Mutating a nanobody against a bacterial HEPN domain-containing protein

The target was a bacterial HEPN domain-containing protein.

Target sequence: MSQTEIRALLEKAKASLAAAQTLLREGYDDFAASRGYYAMFYVAEALLLALGHSYSKHAAVIAAFGREYAKTGVLDPKFHRLLLDAYRIRNVGDYEIGTPVPKEKAEDICHWAAEFIQAAETYLSKKSSSE

Starting nanobody, numbered sequentially along the chain: QVQLVESGGGLVQAGGSLRLSCTASGYTKIPVMLAWYRQAPGKERELVAAIDLEGETVYADSVKGRFTISRDNTKNTVSLQMDSLKPEDTAVYYCNAVVTDLGSFNVEEFWGQGTQVTVSS

This is the structural model for those sequences.
């Protein structure tokens, strides 16, 4: 049951990244940044669900990922910073009138999401194999 | 193999409405993005509207407020409700699906044959 949900979250992450890349190509940088952030968010949720944890708020997911995976060194600590940066950039694009997300930042988020997905898949596949 | 089957094009008076529909088949995963593009004679193909798996939408500025995109994930169908049509909306409309191979992150795009929309003044 939770293995199925973990796979579903990782699939949502990959689908969100593919959508973000399309939007970036078409010049919809704010929407691309939003989809790229959600790709990273779903990765964090999948990793936390692998520990039996789930949270209802974005800030709680980000904090718990930082605590359980980044601070411990289980995954590269940079991913907590990148997830938090993506969250902040997405919030500026969603709520700040007249301040569009720069294309460079939307590109960054898409690259961060791709790297985070890869790291999470590598970690989760090794964990499954050791059983 | 992936196939996109379009319907709903035609001739309509300015101020009228049309509903385009497109069904995607031939793959095992739901498309991550479905879209409508259009191409007027002598012009580049342009994005009209897109909708992702989560239901989030984007619209070209020229159609915002007049066109509505929707998708039915159980049938892999995308629709475009076009209201308050103007002569400048005259174009061939193409259905587009973005599918990814999640194992390799390869992005593939598939296109319909196109359906003509003509808005007379």
């Amino acid at each position: 049951m939770s293995q199925t949900e973990i796979r579903a979250l990782l699939e949502k992450a990959k689908a969100s990244l593919a959508a973000a890349q399309t939007l970036l190509r078409e010049g919809y940088d704010d929407f691309a940044a939003s989809r790229g952030y959600y790709a990273m968010f779903y990765v964090a949720e999948a990793l936390l669900l692998a520990l039996g944890h789930s949270y209802s708020k974005h800030a709680a997911v980000i904090a718990a990922f930082g605590r359980e995976y980044a601070k411990t060194g289980v995954l590269d600590p940079k991913f907590h910073r990148l997830l938090l940066d993506a969250y902040r950039i997405r919030n500026v694009g969603d709520y700040e009138i007249g301040t569009p997300v720069p294309k460079e930042k939307a590109e960054d988020i898409c690259h961060w999401a791709a790297e985070f997905i890869q790291a999470a898949e590598t970690y989760l596949s090794k964990k499954s194999s050791s059983e | 193999q992936v196939q996109l089957v379009e319907s709903g094009g035609g001739l309509v008076q300015a101020g009228g409405s049309l509903r385009l529909s497109c069904t995607a088949s031939g793959y095992t995963k739901i498309p991550v993005m479905l879209a409508w593009y259009r191409q007027a004679p002598g012009k580049e193909r342009e994005l009209v509207a897109a909708i992702d798996l989560e239901g989030e939408t984007v619209y070209a500025d020229s159609v915002k407020g007049r066109f509505t995109i929707s998708r039915d994930n159980t049938k892999n169908t995308v629709s475009l409700q076009m209201d308050s049509l103007k002569p400048e909306d005259t174009a061939v409309y193409y259905c587009n699906a973005v599918v990814t191979d999640l194992g390799s992150f390869n992005v593939e795009e598939f296109w319909g044959q196109g359906t003509q929309v003509t808005v007379s003044s």

All structures and binding outcomes here were predicted by computation, and none was measured.

The first variant combined Met33Thr, Leu102Asn and Val107Asp. The binder's Met33, in CDR1, had packed against target Ala19 and Leu23. In CDR3, Leu102 had lain against target Glu11 and Lys14, with a backbone hydrogen bond to the latter, and Val107 had grazed Gln21. The predicted result was a loss of binding. No reliable pose emerged; trading three nonpolar side chains for polar ones may have cost hydrophobic contact.

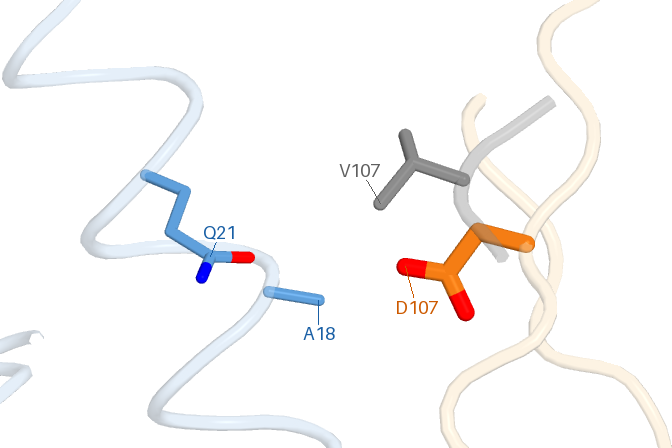
Val107Asp near target Ala18 and Gln21, overlaid on the earlier pose, with the old side chain gray, the new one orange and target residues blue. Throughout, dashed lines are the polar contacts of just the one model drawn; some don't hold up in repeat predictions, and the text doesn't count them.

Glu56Arg changed a CDR2 residue that had lightly touched target Arg35. Carrying it, the binder was expected to attach less firmly than the starting design. The complex could not be placed with confidence, but repulsion between the two arginines was a plausible cause.

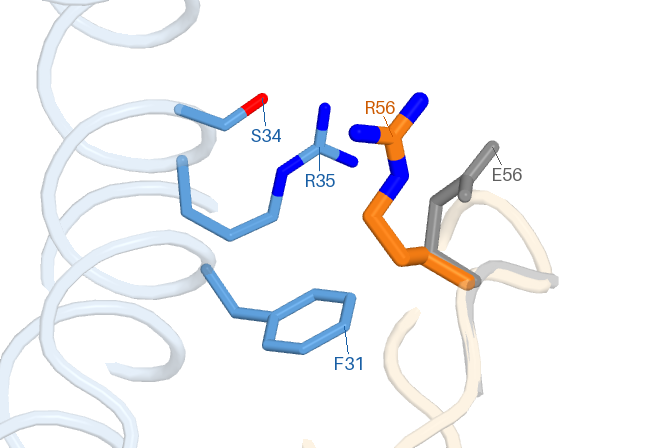
Glu56Arg overlaid on the earlier pose, near target Phe31, Ser34 and Arg35.

Leu53Phe, also in CDR2, replaced a leucine that had only brushed target Ala15. The mutation greatly strengthened the predicted interaction, and this variant became the running best. The ring packed against target Ala15 and Ser16, whose small side chains probably left room for a flat group to settle on the helix.

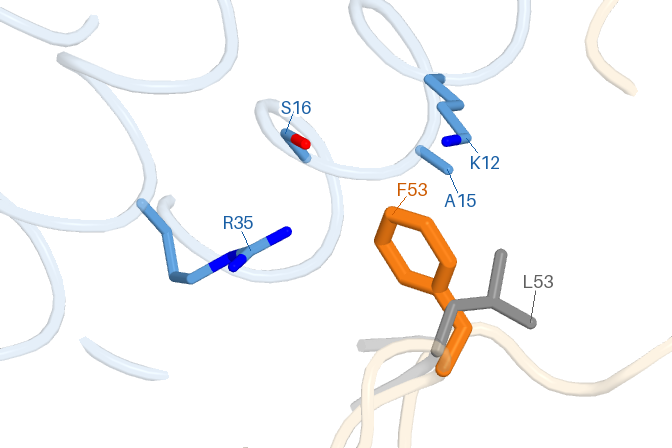
Leu53Phe with target Lys12, Ala15, Ser16 and Arg35.

The next variant joined Met33Tyr, Thr57Leu and Tyr59Ile. Met33 had rested on target Ala19, Thr22 and Leu23, while in CDR2 Thr57 had skimmed target Phe31 and Tyr59 had skimmed Tyr28. Following these mutations, the binder was predicted to bind far less tightly than the running best. There was no dependable pose. Crowding at position 33 was possible, but could not be separated from the other changes.

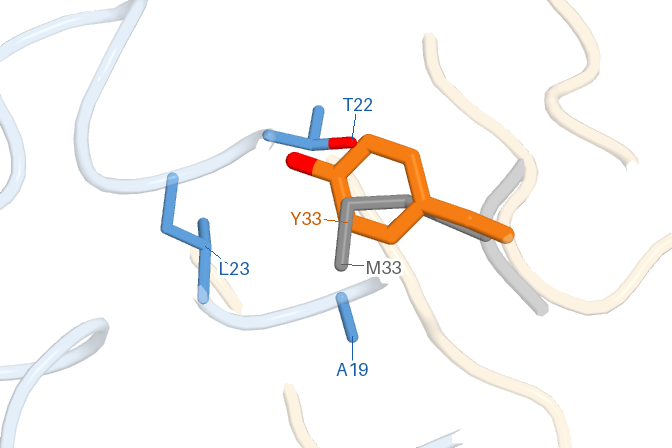
Met33Tyr overlaid on the earlier pose, near target Ala19, Thr22 and Leu23.

Phe53Tyr added a hydroxyl to the binder's ring lying on target Ala15 and Ser16. The computed outcome was a large loss. Tyrosine kept the Ala15 contact but not the one with Ser16, perhaps because accommodating the polar hydroxyl displaced the ring.

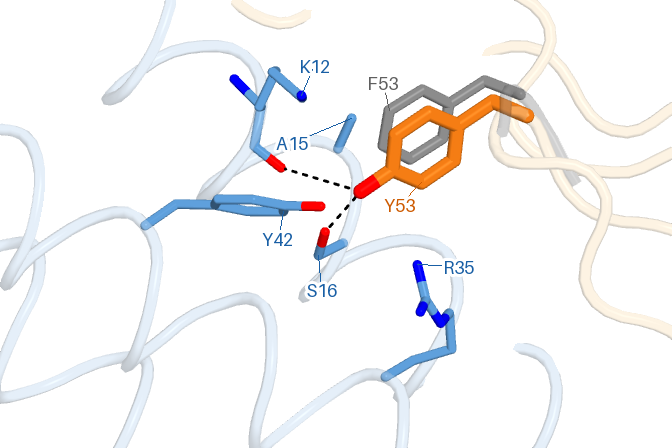
Phe53Tyr with target Lys12, Ala15, Ser16, Arg35 and Tyr42.

Phe53Trp enlarged the same ring over target Ala15 and Ser16. With tryptophan, the binder was expected to hold less firmly. The indole reached target Glu11 and Lys12 and kept Ala15, but it too left Ser16. A close fit beside Ser16, which only phenylalanine achieved, seemed to matter more than reach.

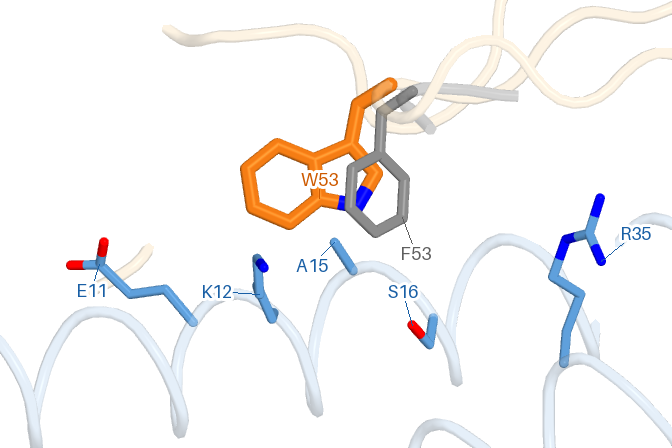
Phe53Trp with target Glu11, Lys12, Ala15, Ser16 and Arg35.

Met33Ala, Asp52Glu and Phe105Tyr came together. Met33 had covered target Ala19, Thr22 and Leu23, Asp52 in CDR2 had formed a salt bridge with target Arg35, and Phe105 in CDR3 had leaned on target Lys14. The set greatly weakened the modelled interaction. The pose was uncertain, and lost packing, a lengthened acid or the added hydroxyl could each have contributed.

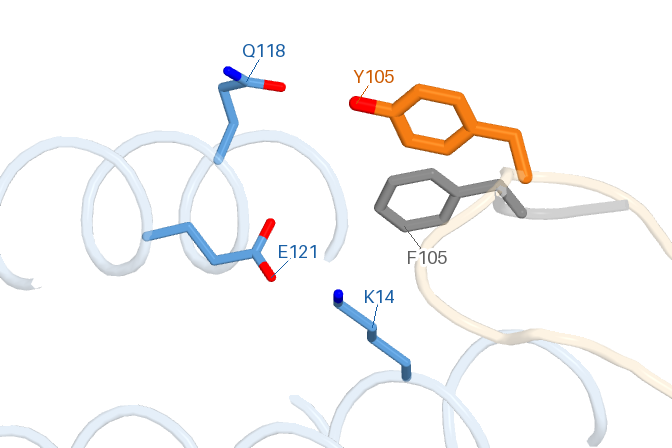
Phe105Tyr overlaid on the earlier pose, near target Lys14, Gln118 and Glu121.

Met33Leu altered the binder's contact with target Ala19, Thr22 and Leu23 on its own. After this mutation, the binder was predicted to bind much more tightly, and it became the running best. Leucine held Thr22 and Leu23 but gave up Ala19, and the binder's Asp52 now packed against target Phe31. The branched, less flexible side chain may have seated the binder better while keeping the patch nonpolar.

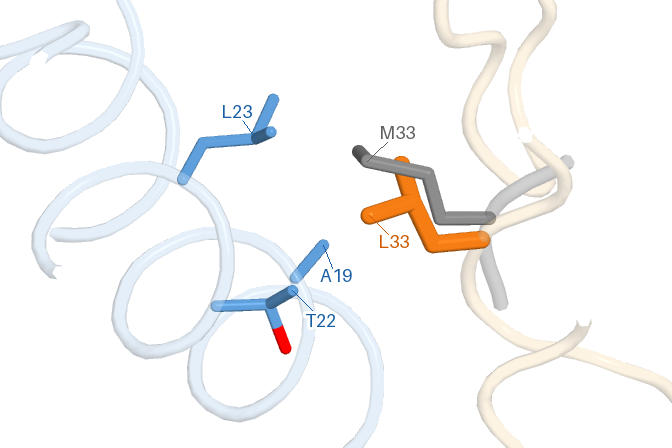
Met33Leu with target Ala19, Thr22 and Leu23.

Leu102Tyr replaced the CDR3 leucine that had packed against target Glu11 and Lys14 and made a backbone hydrogen bond to Lys14. The prediction was a loss relative to the running best. Tyrosine kept all of these contacts and added target Ala15, but the binder's Asp52 came away from target Phe31. The ring may have shifted the binder at a cost elsewhere.

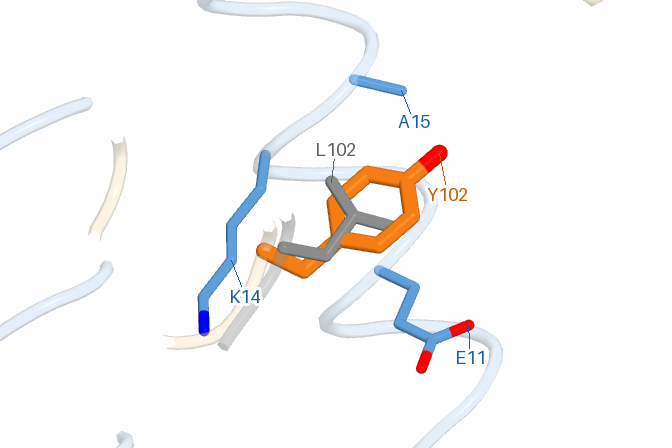
Leu102Tyr with target Glu11, Lys14 and Ala15.

Leu102Tyr was then combined with Thr100Leu and Val107Thr, all in CDR3. Leu102 had engaged target Glu11 and Lys14, Thr100 had made no persistent contact, and Val107 had grazed target Ala18. Carrying all three, the binder was expected to attach more firmly, and they were kept in the new running best. Leu100 packed against target Lys14 and Ala18, Tyr102 again added Ala15, and Thr107 remained marginal. The binder's Lys29 also gained a salt bridge to target Glu11, and its Glu56 settled against Arg35. Since tyrosine alone had been unfavorable, its companions apparently made the difference, plausibly through the new leucine packing, though neither was tested separately.

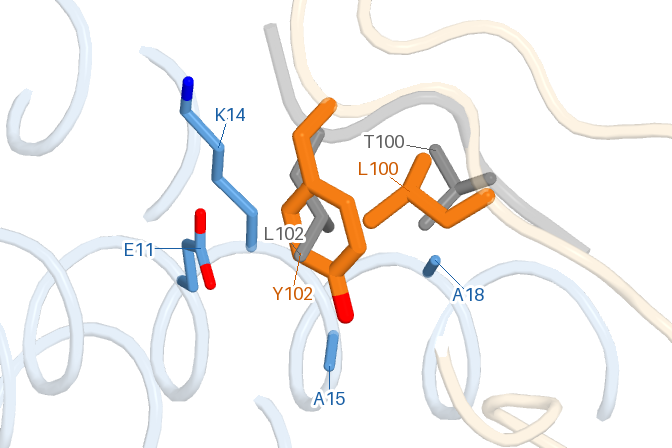
Leu102Tyr and Thr100Leu with target Glu11, Lys14, Ala15 and Ala18.

Leu33Gly removed the binder's side chain that had rested on target Thr22 and Leu23. This sharply weakened the predicted interaction. No trustworthy pose was found; glycine presumably left a cavity and loosened the backbone.

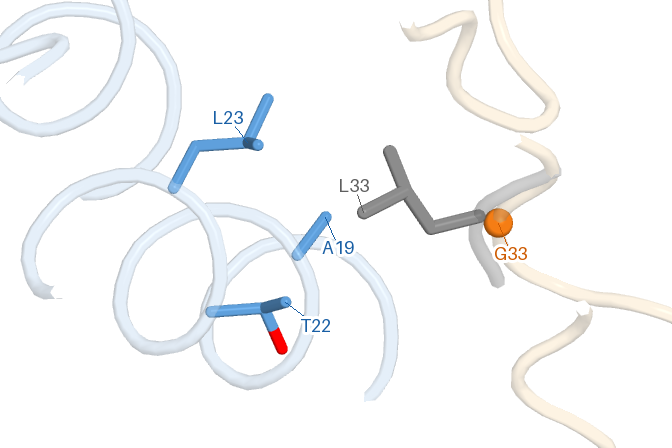
Leu33Gly overlaid on the earlier pose, near target Ala19, Thr22 and Leu23.

Lys29Arg exchanged the CDR1 partner in the salt bridge to target Glu11. Following it, the binder was predicted to bind about as tightly as the running best, which stayed in place. Arginine formed the same bridge, suggesting that either positive side chain served.

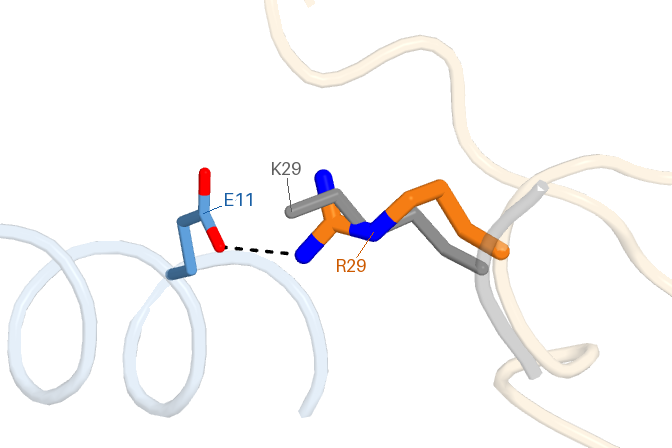
Lys29Arg with target Glu11.

Asp101Asn, Phe105Met and Glu108Thr changed CDR3 together. Only Phe105 had made lasting contacts, with target Lys14 and Leu17. The computed outcome was essentially no change, and the mutations were not kept. Asn101 and Thr108 also lacked stable contacts, while Met105 touched target Lys14, Ala114 and Ile117. The binder's Glu56, Leu100 and Tyr102 lost their packing against target Arg35, Ala18 and Glu11, respectively, so gains and losses may have cancelled.

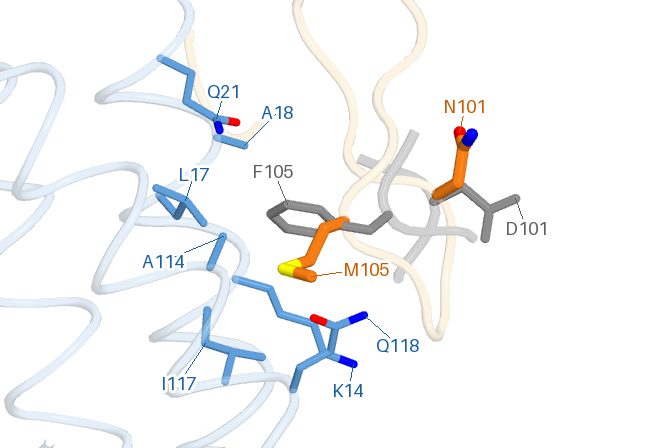
Phe105Met and Asp101Asn with target Lys14, Leu17, Ala18, Gln21, Ala114, Ile117 and Gln118.

Ala50Phe enlarged a CDR2 residue that had sat against target Leu23. With it, the binder was expected to attach far less firmly. The ring touched target Ala19, Thr22 and Leu23, the binder's Leu33 moved from Leu23 to Ala19, and its Phe105 reached target Ile117. Meanwhile, the binder's Asp52 and Glu56 lost their packing against target Phe31 and Arg35. The ring probably wedged into space that was already well filled.

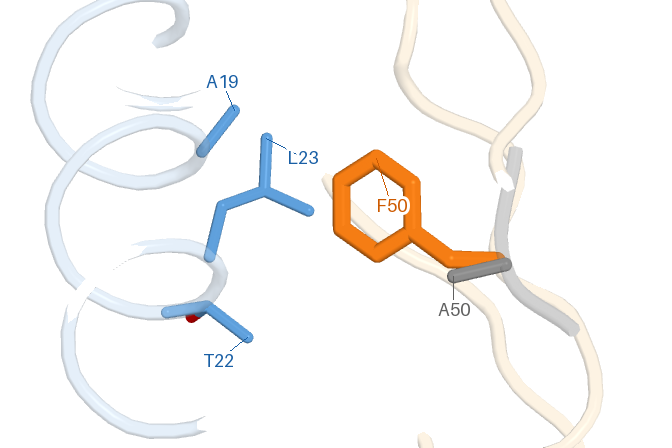
Ala50Phe with target Ala19, Thr22 and Leu23.

Val32Leu lengthened the CDR1 side chain lying on target Ala15. The mutation greatly weakened the computed interaction. Without a reliable pose the cause stayed uncertain, but there may have been no room for an extra carbon so near the helix.

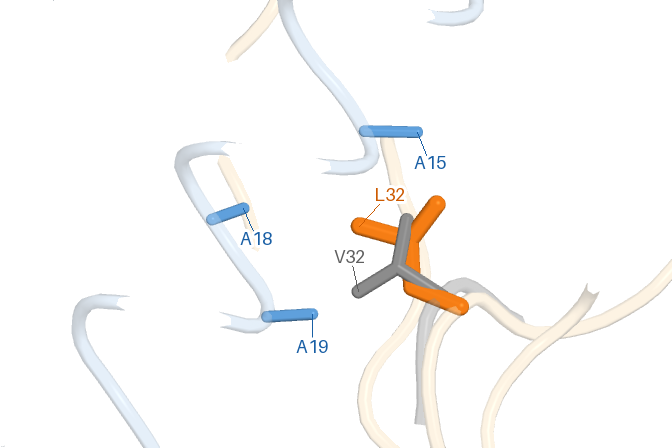
Val32Leu overlaid on the earlier pose, near target Ala15, Ala18 and Ala19.

Leu33Tyr, Val58Leu and Leu100Lys were made together. Leu33 had packed against target Thr22 and Leu23, Val58 in CDR2 against target Leu23, Tyr28 and Phe31, and Leu100 against target Lys14 and Ala18. After these mutations, the binder was predicted to bind much less tightly. Lys100 bridged to target Glu11 and touched Lys14 and Ala15, the binder's Gly103 gained backbone hydrogen bonds to Glu11 and Lys14, and its Val32 reached Ala18. However, binder positions 33, 50 and 58 all lost target Leu23, Leu47 lost target Glu26, and Lys29 lost its salt bridge. The new polar contacts seemingly could not repay the disrupted packing, though no single mutation could be blamed.

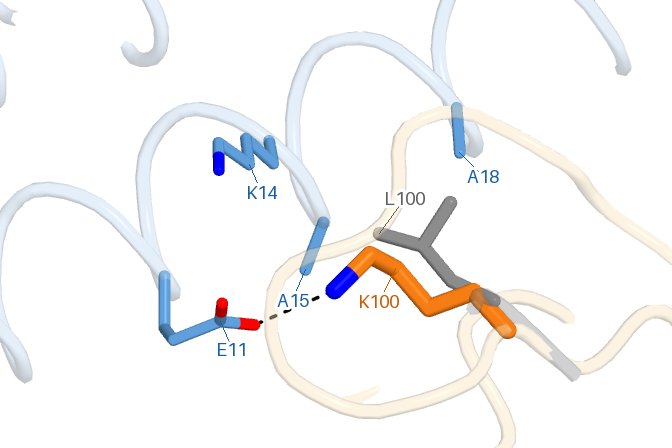
Leu100Lys with target Glu11, Lys14, Ala15 and Ala18.

The best design overall carried Met33Leu, Leu53Phe, Thr100Leu, Leu102Tyr and Val107Thr. Its modelled interface was confident, and its predicted binding was far better than that of the starting design.

Final sequence: QVQLVESGGGLVQAGGSLRLSCTASGYTKIPVLLAWYRQAPGKERELVAAIDFEGETVYADSVKGRFTISRDNTKNTVSLQMDSLKPEDTAVYYCNAVVLDYGSFNTEEFWGQGTQVTVSS

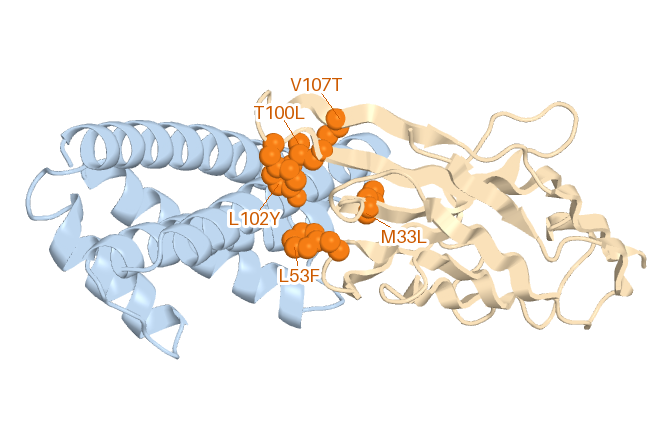
The final complex, with the target pale blue, the binder pale orange and the side chains that differ from the start as orange spheres.

The predictions favored closely fitted nonpolar side chains along the target helix running from Glu11 to Glu26. The clearest preferences were phenylalanine at binder position 53, over target Ala15 and Ser16, and leucine at 33, over Thr22 and Leu23. Compact residues suited the neighboring sites, with the binder's Val32 on target Ala15 and its Ala50 and Val58 around Leu23. In CDR3, Leu100, Tyr102 and Phe105 gathered around target Lys14, with the tyrosine favored only alongside Leu100 and Thr107.

Polar partners bordered this packing. Lysine or arginine at binder position 29 paired with target Glu11. Three unvaried binder residues also made polar contacts in the final model: Glu54 with target Lys12, Arg35 and Tyr42, Glu109 with Arg25, and framework Tyr37 with Glu26. The predictions argued against extra bulk at 32 and 50, glycine at 33, tyrosine or tryptophan at 53, and arginine at 56 beside target Arg35. They favored new contacts mainly when the packing around target Leu23 and Ser16 stayed intact.